Substitutions in a minibinder designed against immunity protein Imm1

Target sequence, immunity protein Imm1: MVATDSDRTVENPSRTQLHDILADMSFNAPFVIVDRLGGPEPGDYYIQVHLDEDVDPADGHSYIIEFRDGGPDAHFRATTSDDAPWDSVCSPAFDTVVKVVQDWAFQREGWRTALPWEQVRFDS

Starting binder sequence: SFREMLRQMFLNSMLNVARMDGFSEETLERLRRAFDEKDADAFREIAQSILEKMRASGSVLFAFVENIYGILAPGL

The two are predicted to dock like this:
């Protein structure tokens, strides 16, 4: 399992390392992916988090979360947001993102029902 | 605008990760130029070449680059 952001890769991240890489997300580091590497090729099983292009961080926290469960035909997206200032020590949206990513990474129950996942279809 | 500035930061992230995987500065500058000039055909051609090489090598960074390409390409 590898967690990647703009500046680093973390092999086999702990729960604390997943929290810290997500907490370090900012305007300058707006994307994190955690690839399980469990398929025959990279990119079959992952969860990713990126900043919402439509929400200025000054107006609140908004995250787009996506997971892939075997290939592009099993790709899902959800959004979670709150109006907490970016410098707030309390963000329900951030807490949700951290718990979902951690629970996905360590195969804990509850992450599949924690967000309103919608399947994304790629037309080609 | 905030959206355009964030898209530049996604591009920077994509370039940094491709650099970690050994792509040349020349290739990365061509990709950046294609994006900055809104040359969708050039951007797709260069990005797809990078992705094909990363997939062929089994790069653990493939999904990162693929997903940022998917964020950026529709907006060109």
């Amino acid at each position: 399992m590898v967690a990647t952001d703009s500046d680093r890769t973390v092999e086999n991240p702990s729960r604390t390392q997943l929290h810290d890489i997500l907490a370090d997300m900012s305007f300058n580091a707006p994307f994190v992916i955690v690839d399980r590497l469990g398929g025959p090729e990279p990119g079959d099983y992952y969860i990713q988090v990126h900043l919402d292009e439509d929400v200025d961080p000054a107006d609140g926290h908004s995250y787009i979360i996506e997971f892939r469960d075997g290939g592009p035909d099993a790709h899902f997206r959800a959004t979670t947001s709150d109006d907490a200032p970016w410098d707030s020590v309390c963000s329900p949206a951030f807490d949700t993102v951290v718990k979902v990513v951690q629970d996905w990474a360590f195969q804990r129950e509850g992450w599949r029902t924690a967000l309103p996942w919608e399947q994304v279809r790629f037309d080609s | 605008s905030f959206r355009e500035m964030l898209r530049q930061m996604f591009l920077n992230s994509m370039l940094n990760v491709a650099r970690m995987d050994g792509f040349s500065e020349e290739t990365l500058e061509r990709l950046r130029r294609a994006f900055d000039e809104k040359d969708a055909d050039a951007f797709r051609e260069i990005a797809q070449s990078i992705l094909e090489k990363m997939r062929a090598s089994g790069s653990v960074l493939f999904a990162f680059v693929e997903n940022i390409y998917g964020i950026l390409a529709p907006g060109l």

All structures and outcomes described here were computed predictions, not measurements.

The first design changed binder phenylalanine 2 to leucine and arginine 55 to leucine, and predicted affinity was much lower. In helix 1, Phe2 had rested against target Phe27, Glu53, Val55, Asp56 and Pro57, but the smaller leucine reached only Asp56 and Pro57. In helix 3, Leu55 exchanged a salt bridge with target Glu41 for contact with Pro42. Either loss could have mattered.

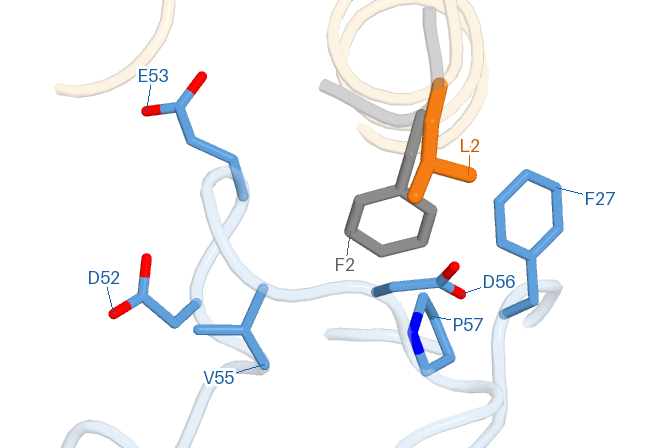
Phenylalanine 2 to leucine near target Phe27 and Pro57, with the old side chain gray, the new one orange and target residues blue. The close-ups each come from a single predicted structure, whose polar contacts are dashed; the text counts only contacts that most of the models share.

Changing phenylalanine 10 to glutamine and leucine 61 to phenylalanine was predicted to be harmful. Phe10 had covered target Pro30, Phe31 and His50, whereas polar glutamine kept only Pro30. Position 61, in helix 4, still met target Thr4, making the missing ring at position 10 the likelier cause.

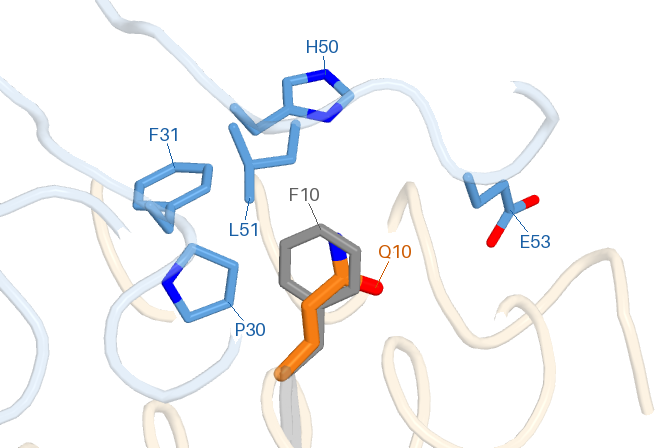
Phenylalanine 10 to glutamine, with target Pro30, Phe31 and His50.

A design with arginine 7 to lysine and phenylalanine 64 to tyrosine was far inferior by the score. Lysine, although still positive, lost the salt bridge to target Glu53. Tyr64 preserved the packing of helix 4 against target Thr4, Asp5, Phe31 and Ile33 and added hydrogen bonds to Ser6. The lost bridge or a poorly accommodated hydroxyl may have outweighed those bonds.

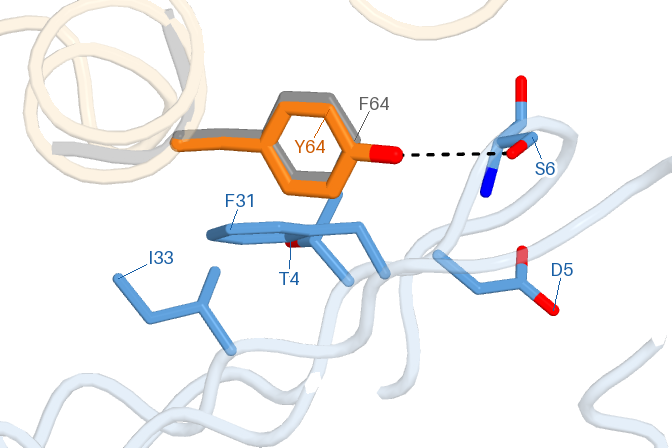
Phenylalanine 64 to tyrosine, with target Ser6, Phe31 and Ile33.

With phenylalanine 64 to tryptophan and asparagine 67 to leucine, predicted affinity was far lower. The binder could not be placed reliably. Tryptophan may have been too bulky, and leucine could not supply the hydrogen bonds that Asn67 had made to target Tyr46 and Gln48.

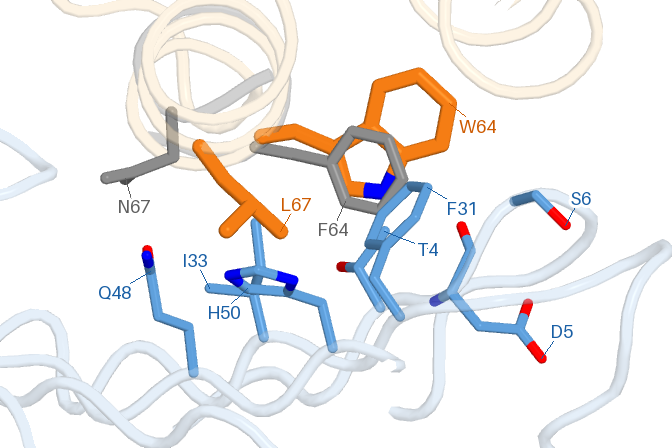
Phenylalanine 64 to tryptophan and asparagine 67 to leucine, near target Phe31, Ile33 and Gln48.

Methionine 20 to arginine, paired with phenylalanine 64 to methionine, gave a design inferior by the score. Arg20 replaced contact with target Asp7 by hydrogen bonds to Thr9 and the backbone of Asp5 and Arg8. Met64 touched the same residues as the ring had, so contacts alone did not explain the decline.

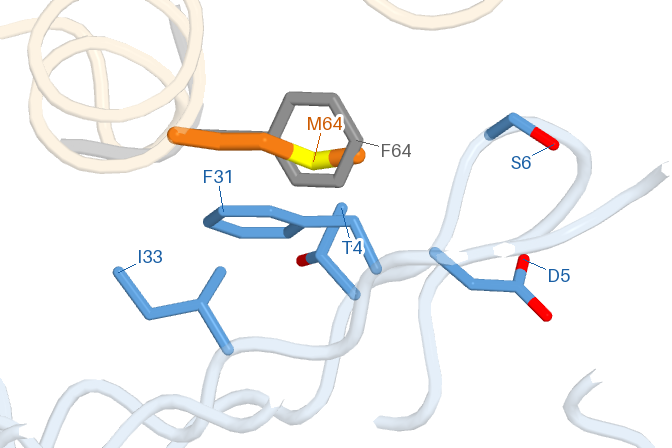
Phenylalanine 64 to methionine, with target Thr4, Phe31 and Ile33.

The single substitution of methionine 5 to valine was predicted to be harmless, though it brought no gain and was not kept. Both side chains lay against target Phe27, suggesting that a small hydrophobic group sufficed.

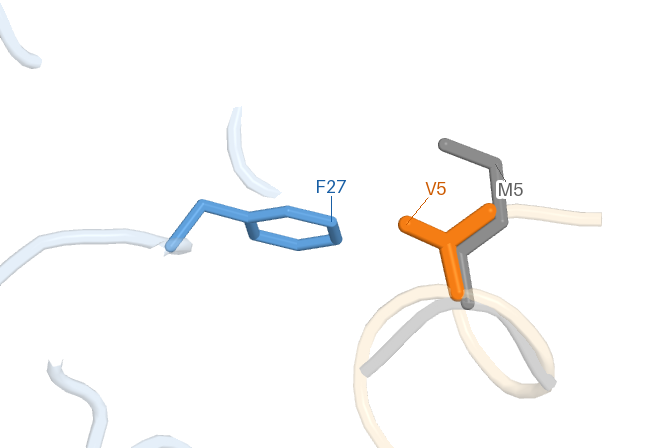
Methionine 5 to valine, beside target Phe27.

Combining methionine 5 to valine with phenylalanine 10 to valine lowered predicted affinity sharply, and no dependable binding arrangement emerged. Because Val5 alone had been tolerated, this implicated Val10, probably too short to span target Pro30, Phe31 and His50.

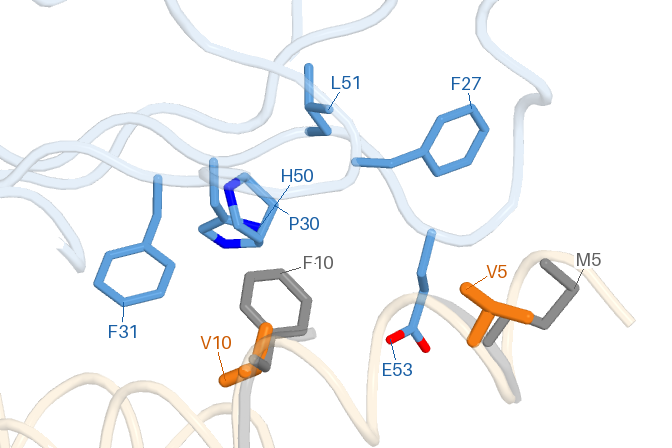
Phenylalanine 10 to valine and methionine 5 to valine, near target Phe27, Phe31 and His50.

Serine 13 to tryptophan with phenylalanine 64 to threonine was predicted to be very harmful, leaving the binder's position uncertain. Ser13 had hydrogen-bonded to target Ser6, where a large ring might have clashed, while threonine offered much less hydrophobic surface to target Phe31 and Ile33.

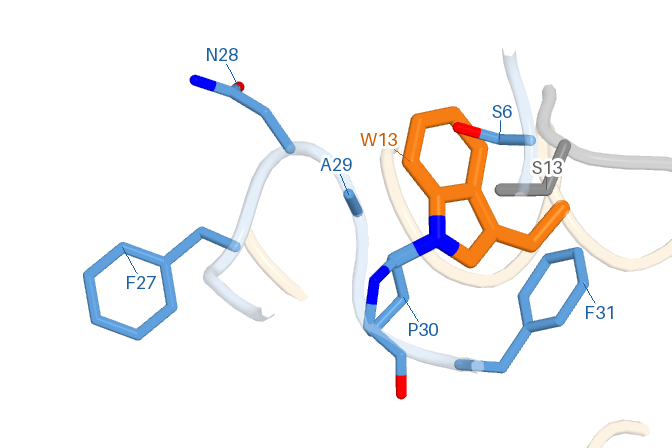
Serine 13 to tryptophan, with target Ser6, Pro30 and Phe31.

Changing phenylalanine 2 to tyrosine and leucine 61 to phenylalanine was predicted to be helpful. Tyr2 retained all the neighbours of the original ring, while Phe61 extended from target Thr4 to Thr9. That wider packing may have helped, although the substitutions were not separated. This design replaced the starting binder as the parent sequence.

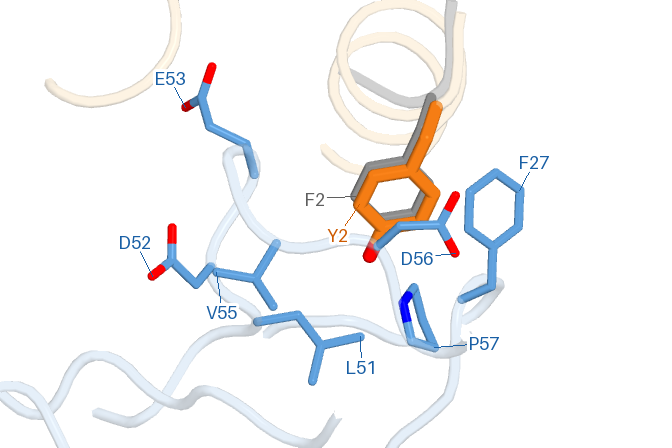
Phenylalanine 2 to tyrosine, with target Phe27, Glu53 and Pro57.

Predicted affinity was much lower after tyrosine 2 to serine. Serine touched target Phe27 but lost Glu53, Val55, Asp56 and Pro57, suggesting that this patch needed a broad side chain.

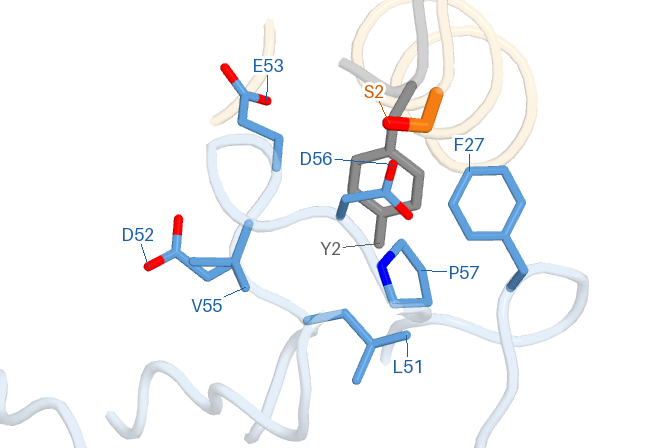
Tyrosine 2 to serine, with target Phe27, Val55 and Pro57.

Methionine 20 to arginine, now alone, gave higher predicted affinity and entered the parent sequence. Where methionine had merely touched target Asp7, arginine lay along Asp7 and Arg8 and hydrogen-bonded to the backbone of Asp5, Asp7 and Arg8. Its long reach and hydrogen-bond donors probably suited the exposed carbonyls. In hindsight, Met64 was the likely liability in the earlier pairing.

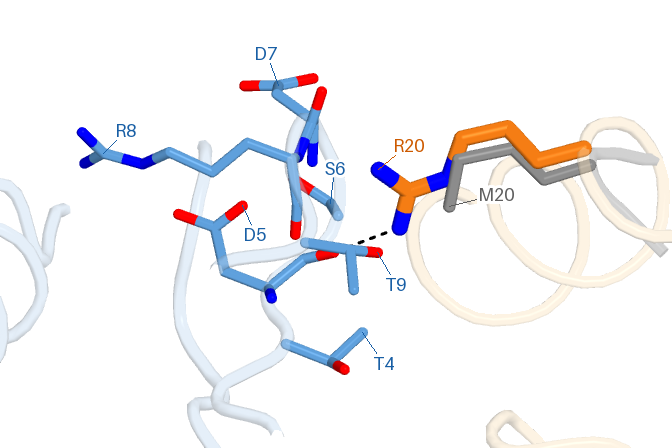
Methionine 20 to arginine, with target Asp5, Asp7 and Arg8.

The design carrying tyrosine 2 to glutamine was far inferior by the score. Glutamine touched and hydrogen-bonded to target Asp56 but gave up the rest of the patch. A polar link apparently could not replace the ring's packing.

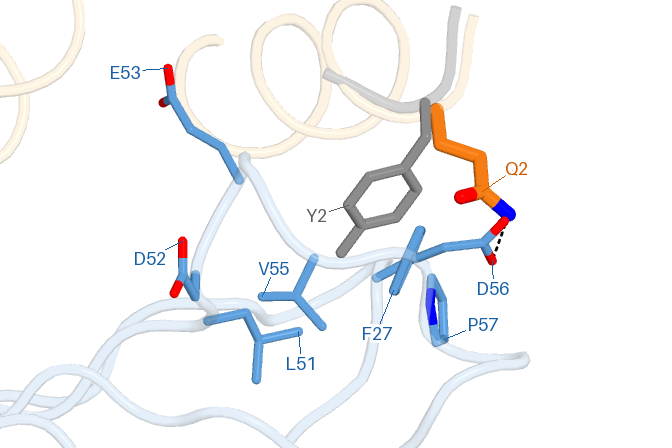
Tyrosine 2 to glutamine, with target Phe27, Asp56 and Pro57.

Methionine 5 to leucine with valine 60 to methionine left predicted affinity about the same, and neither was kept. Leu5 still met target Phe27, and Met60, in a loop, reached target Val2 as well as Leu37. Elsewhere, binder Asn16 and Phe61 gained contacts and Arg20 lost contact with target Asp7, with no evident net benefit.

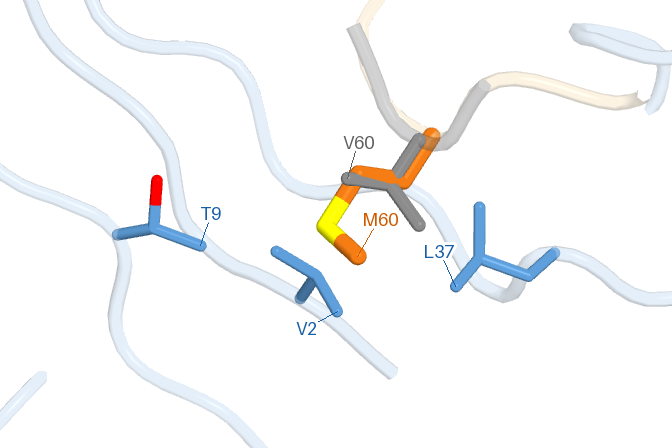
Valine 60 to methionine, with target Val2 and Leu37.

Together, phenylalanine 10 to methionine and alanine 63 to glycine were predicted to be strongly harmful. Met10 kept target His50 but lost Pro30 and Phe31. Gly63 lost alanine's contact with target Tyr46 and only grazed Ile33. Both removed packing, and glycine may also have loosened helix 4.

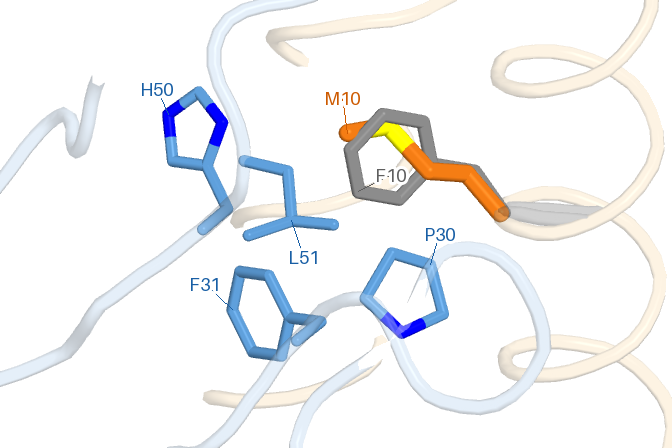
Phenylalanine 10 to methionine, with target Pro30, Phe31 and His50.

A design with glycine 70 to arginine and isoleucine 71 to leucine was superior by the score and became the parent sequence. Gly70, in helix 4, had made no stable contact, whereas arginine reached target Phe122, despite the nearby positive charge of target Arg68. Leu71 kept target His50 but lost Phe31. Elsewhere, binder Asn16 bonded to target Ser6, binder Phe61 regained target Thr9, and binder Arg20 left target Asp7. New packing or a steadier helix could have contributed, but neither substitution was tested alone.

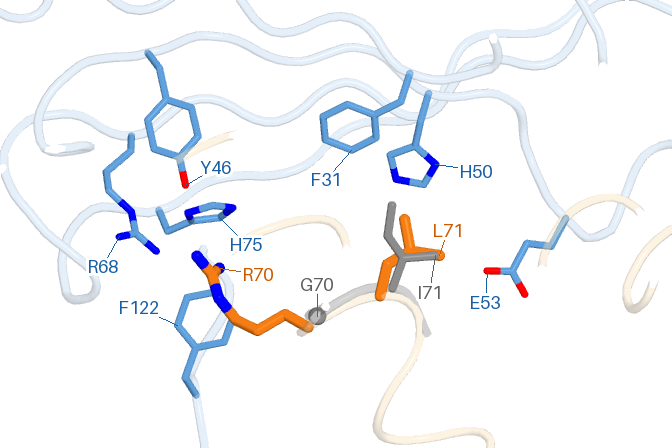
Glycine 70 to arginine and isoleucine 71 to leucine, near target His50, Arg68 and Phe122.

Predicted affinity was lower with arginine 20 to alanine and phenylalanine 61 to tyrosine. Alanine lost all of arginine's hydrogen bonds, and the link from binder Asn16 to target Ser6 disappeared. Tyr61 stayed against target Thr4 and hydrogen-bonded to Thr9 instead of packing against it. Given arginine's earlier benefit, its removal was the likelier cause.

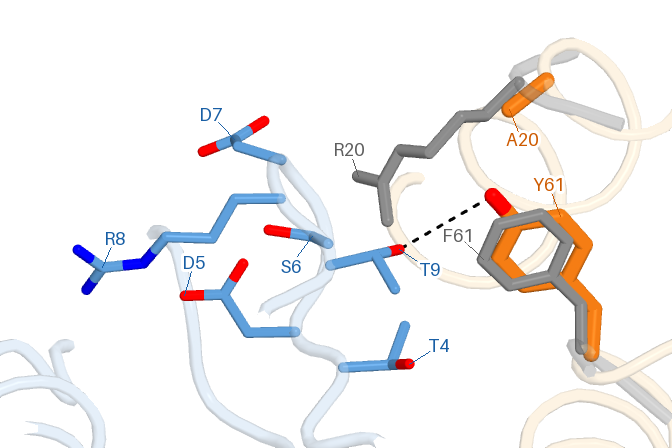
Arginine 20 to alanine and phenylalanine 61 to tyrosine, along target Thr4 to Thr9.

Leucine 6 to histidine with phenylalanine 64 to valine was predicted to be very harmful. In helix 1, His6 gained a hydrogen bond to the backbone of target Asp52 but lost Pro30. Val64 lost target Asp5, and binder Asn67 no longer touched target Phe31. Poorer packing in either helix may have been responsible.

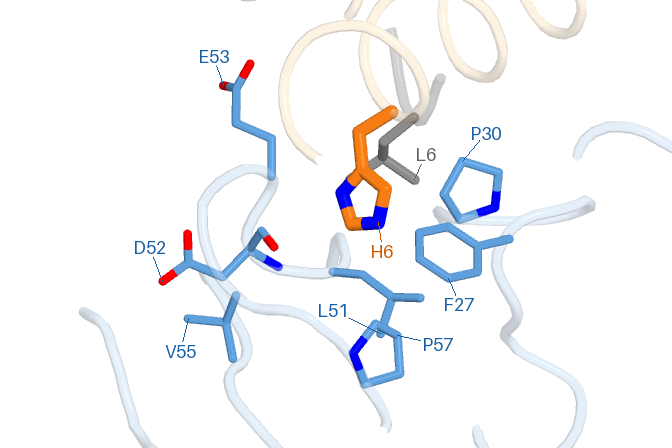
Leucine 6 to histidine, with target Phe27, Pro30, Leu51 and Asp52.

Asparagine 16 to serine was about equal to the parent sequence by the score and was not kept. Serine still hydrogen-bonded to target Ser6, now through that residue's backbone, which suggested that either small polar side chain could serve.

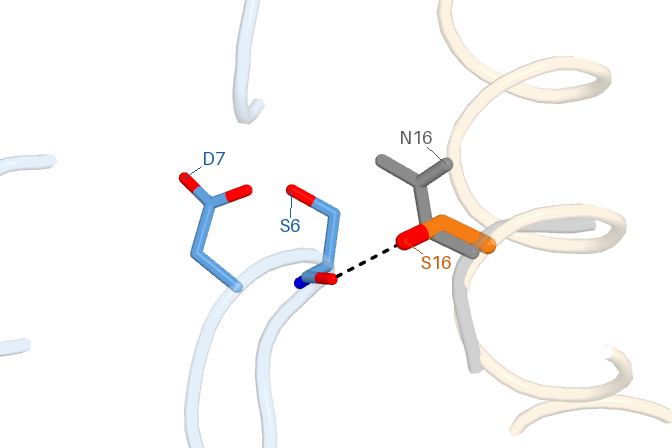
Asparagine 16 to serine, beside target Ser6 and Asp7.

The best design carried Tyr2, Arg20, Phe61, Arg70 and Leu71. Its interface was confidently modelled, and its predicted affinity was far higher than that of the starting binder.

Final binder sequence: SYREMLRQMFLNSMLNVARRDGFSEETLERLRRAFDEKDADAFREIAQSILEKMRASGSVFFAFVENIYRLLAPGL

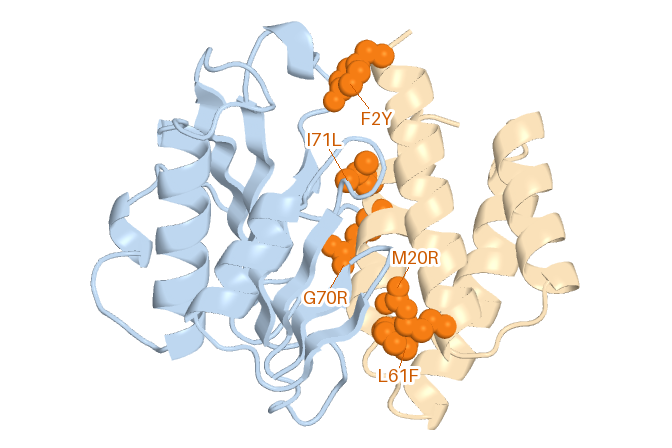
The final complex, with the target pale blue, the binder pale orange and the substituted side chains as orange spheres.

Overall, the predictions favored aromatic side chains at three binder positions: tyrosine or phenylalanine at 2, against target Phe27 and the stretch around Asp56; phenylalanine at 10, against target Pro30, Phe31 and His50; and phenylalanine at 64, against target Thr4, Phe31 and Ile33. Every replacement at 10 or 64 fared worse, although each came with another substitution. Arginine was favored at 20, bonding to the target backbone around Asp5 to Arg8. Binder Phe61, Arg70 and Leu71 were supported only as members of pairs.

The best model also retained binder Leu6 and Ala63 for packing, Arg7 and Arg55 for salt bridges to target Glu53 and Glu41, and Asn67 for hydrogen bonds to target Tyr46 and Gln48. Binder positions 5 and 60 tolerated other hydrophobic residues, and 16 tolerated serine. The predictions argued against shrinking the aromatic anchors, enlarging Phe64, or trading broad packing for an isolated hydrogen bond.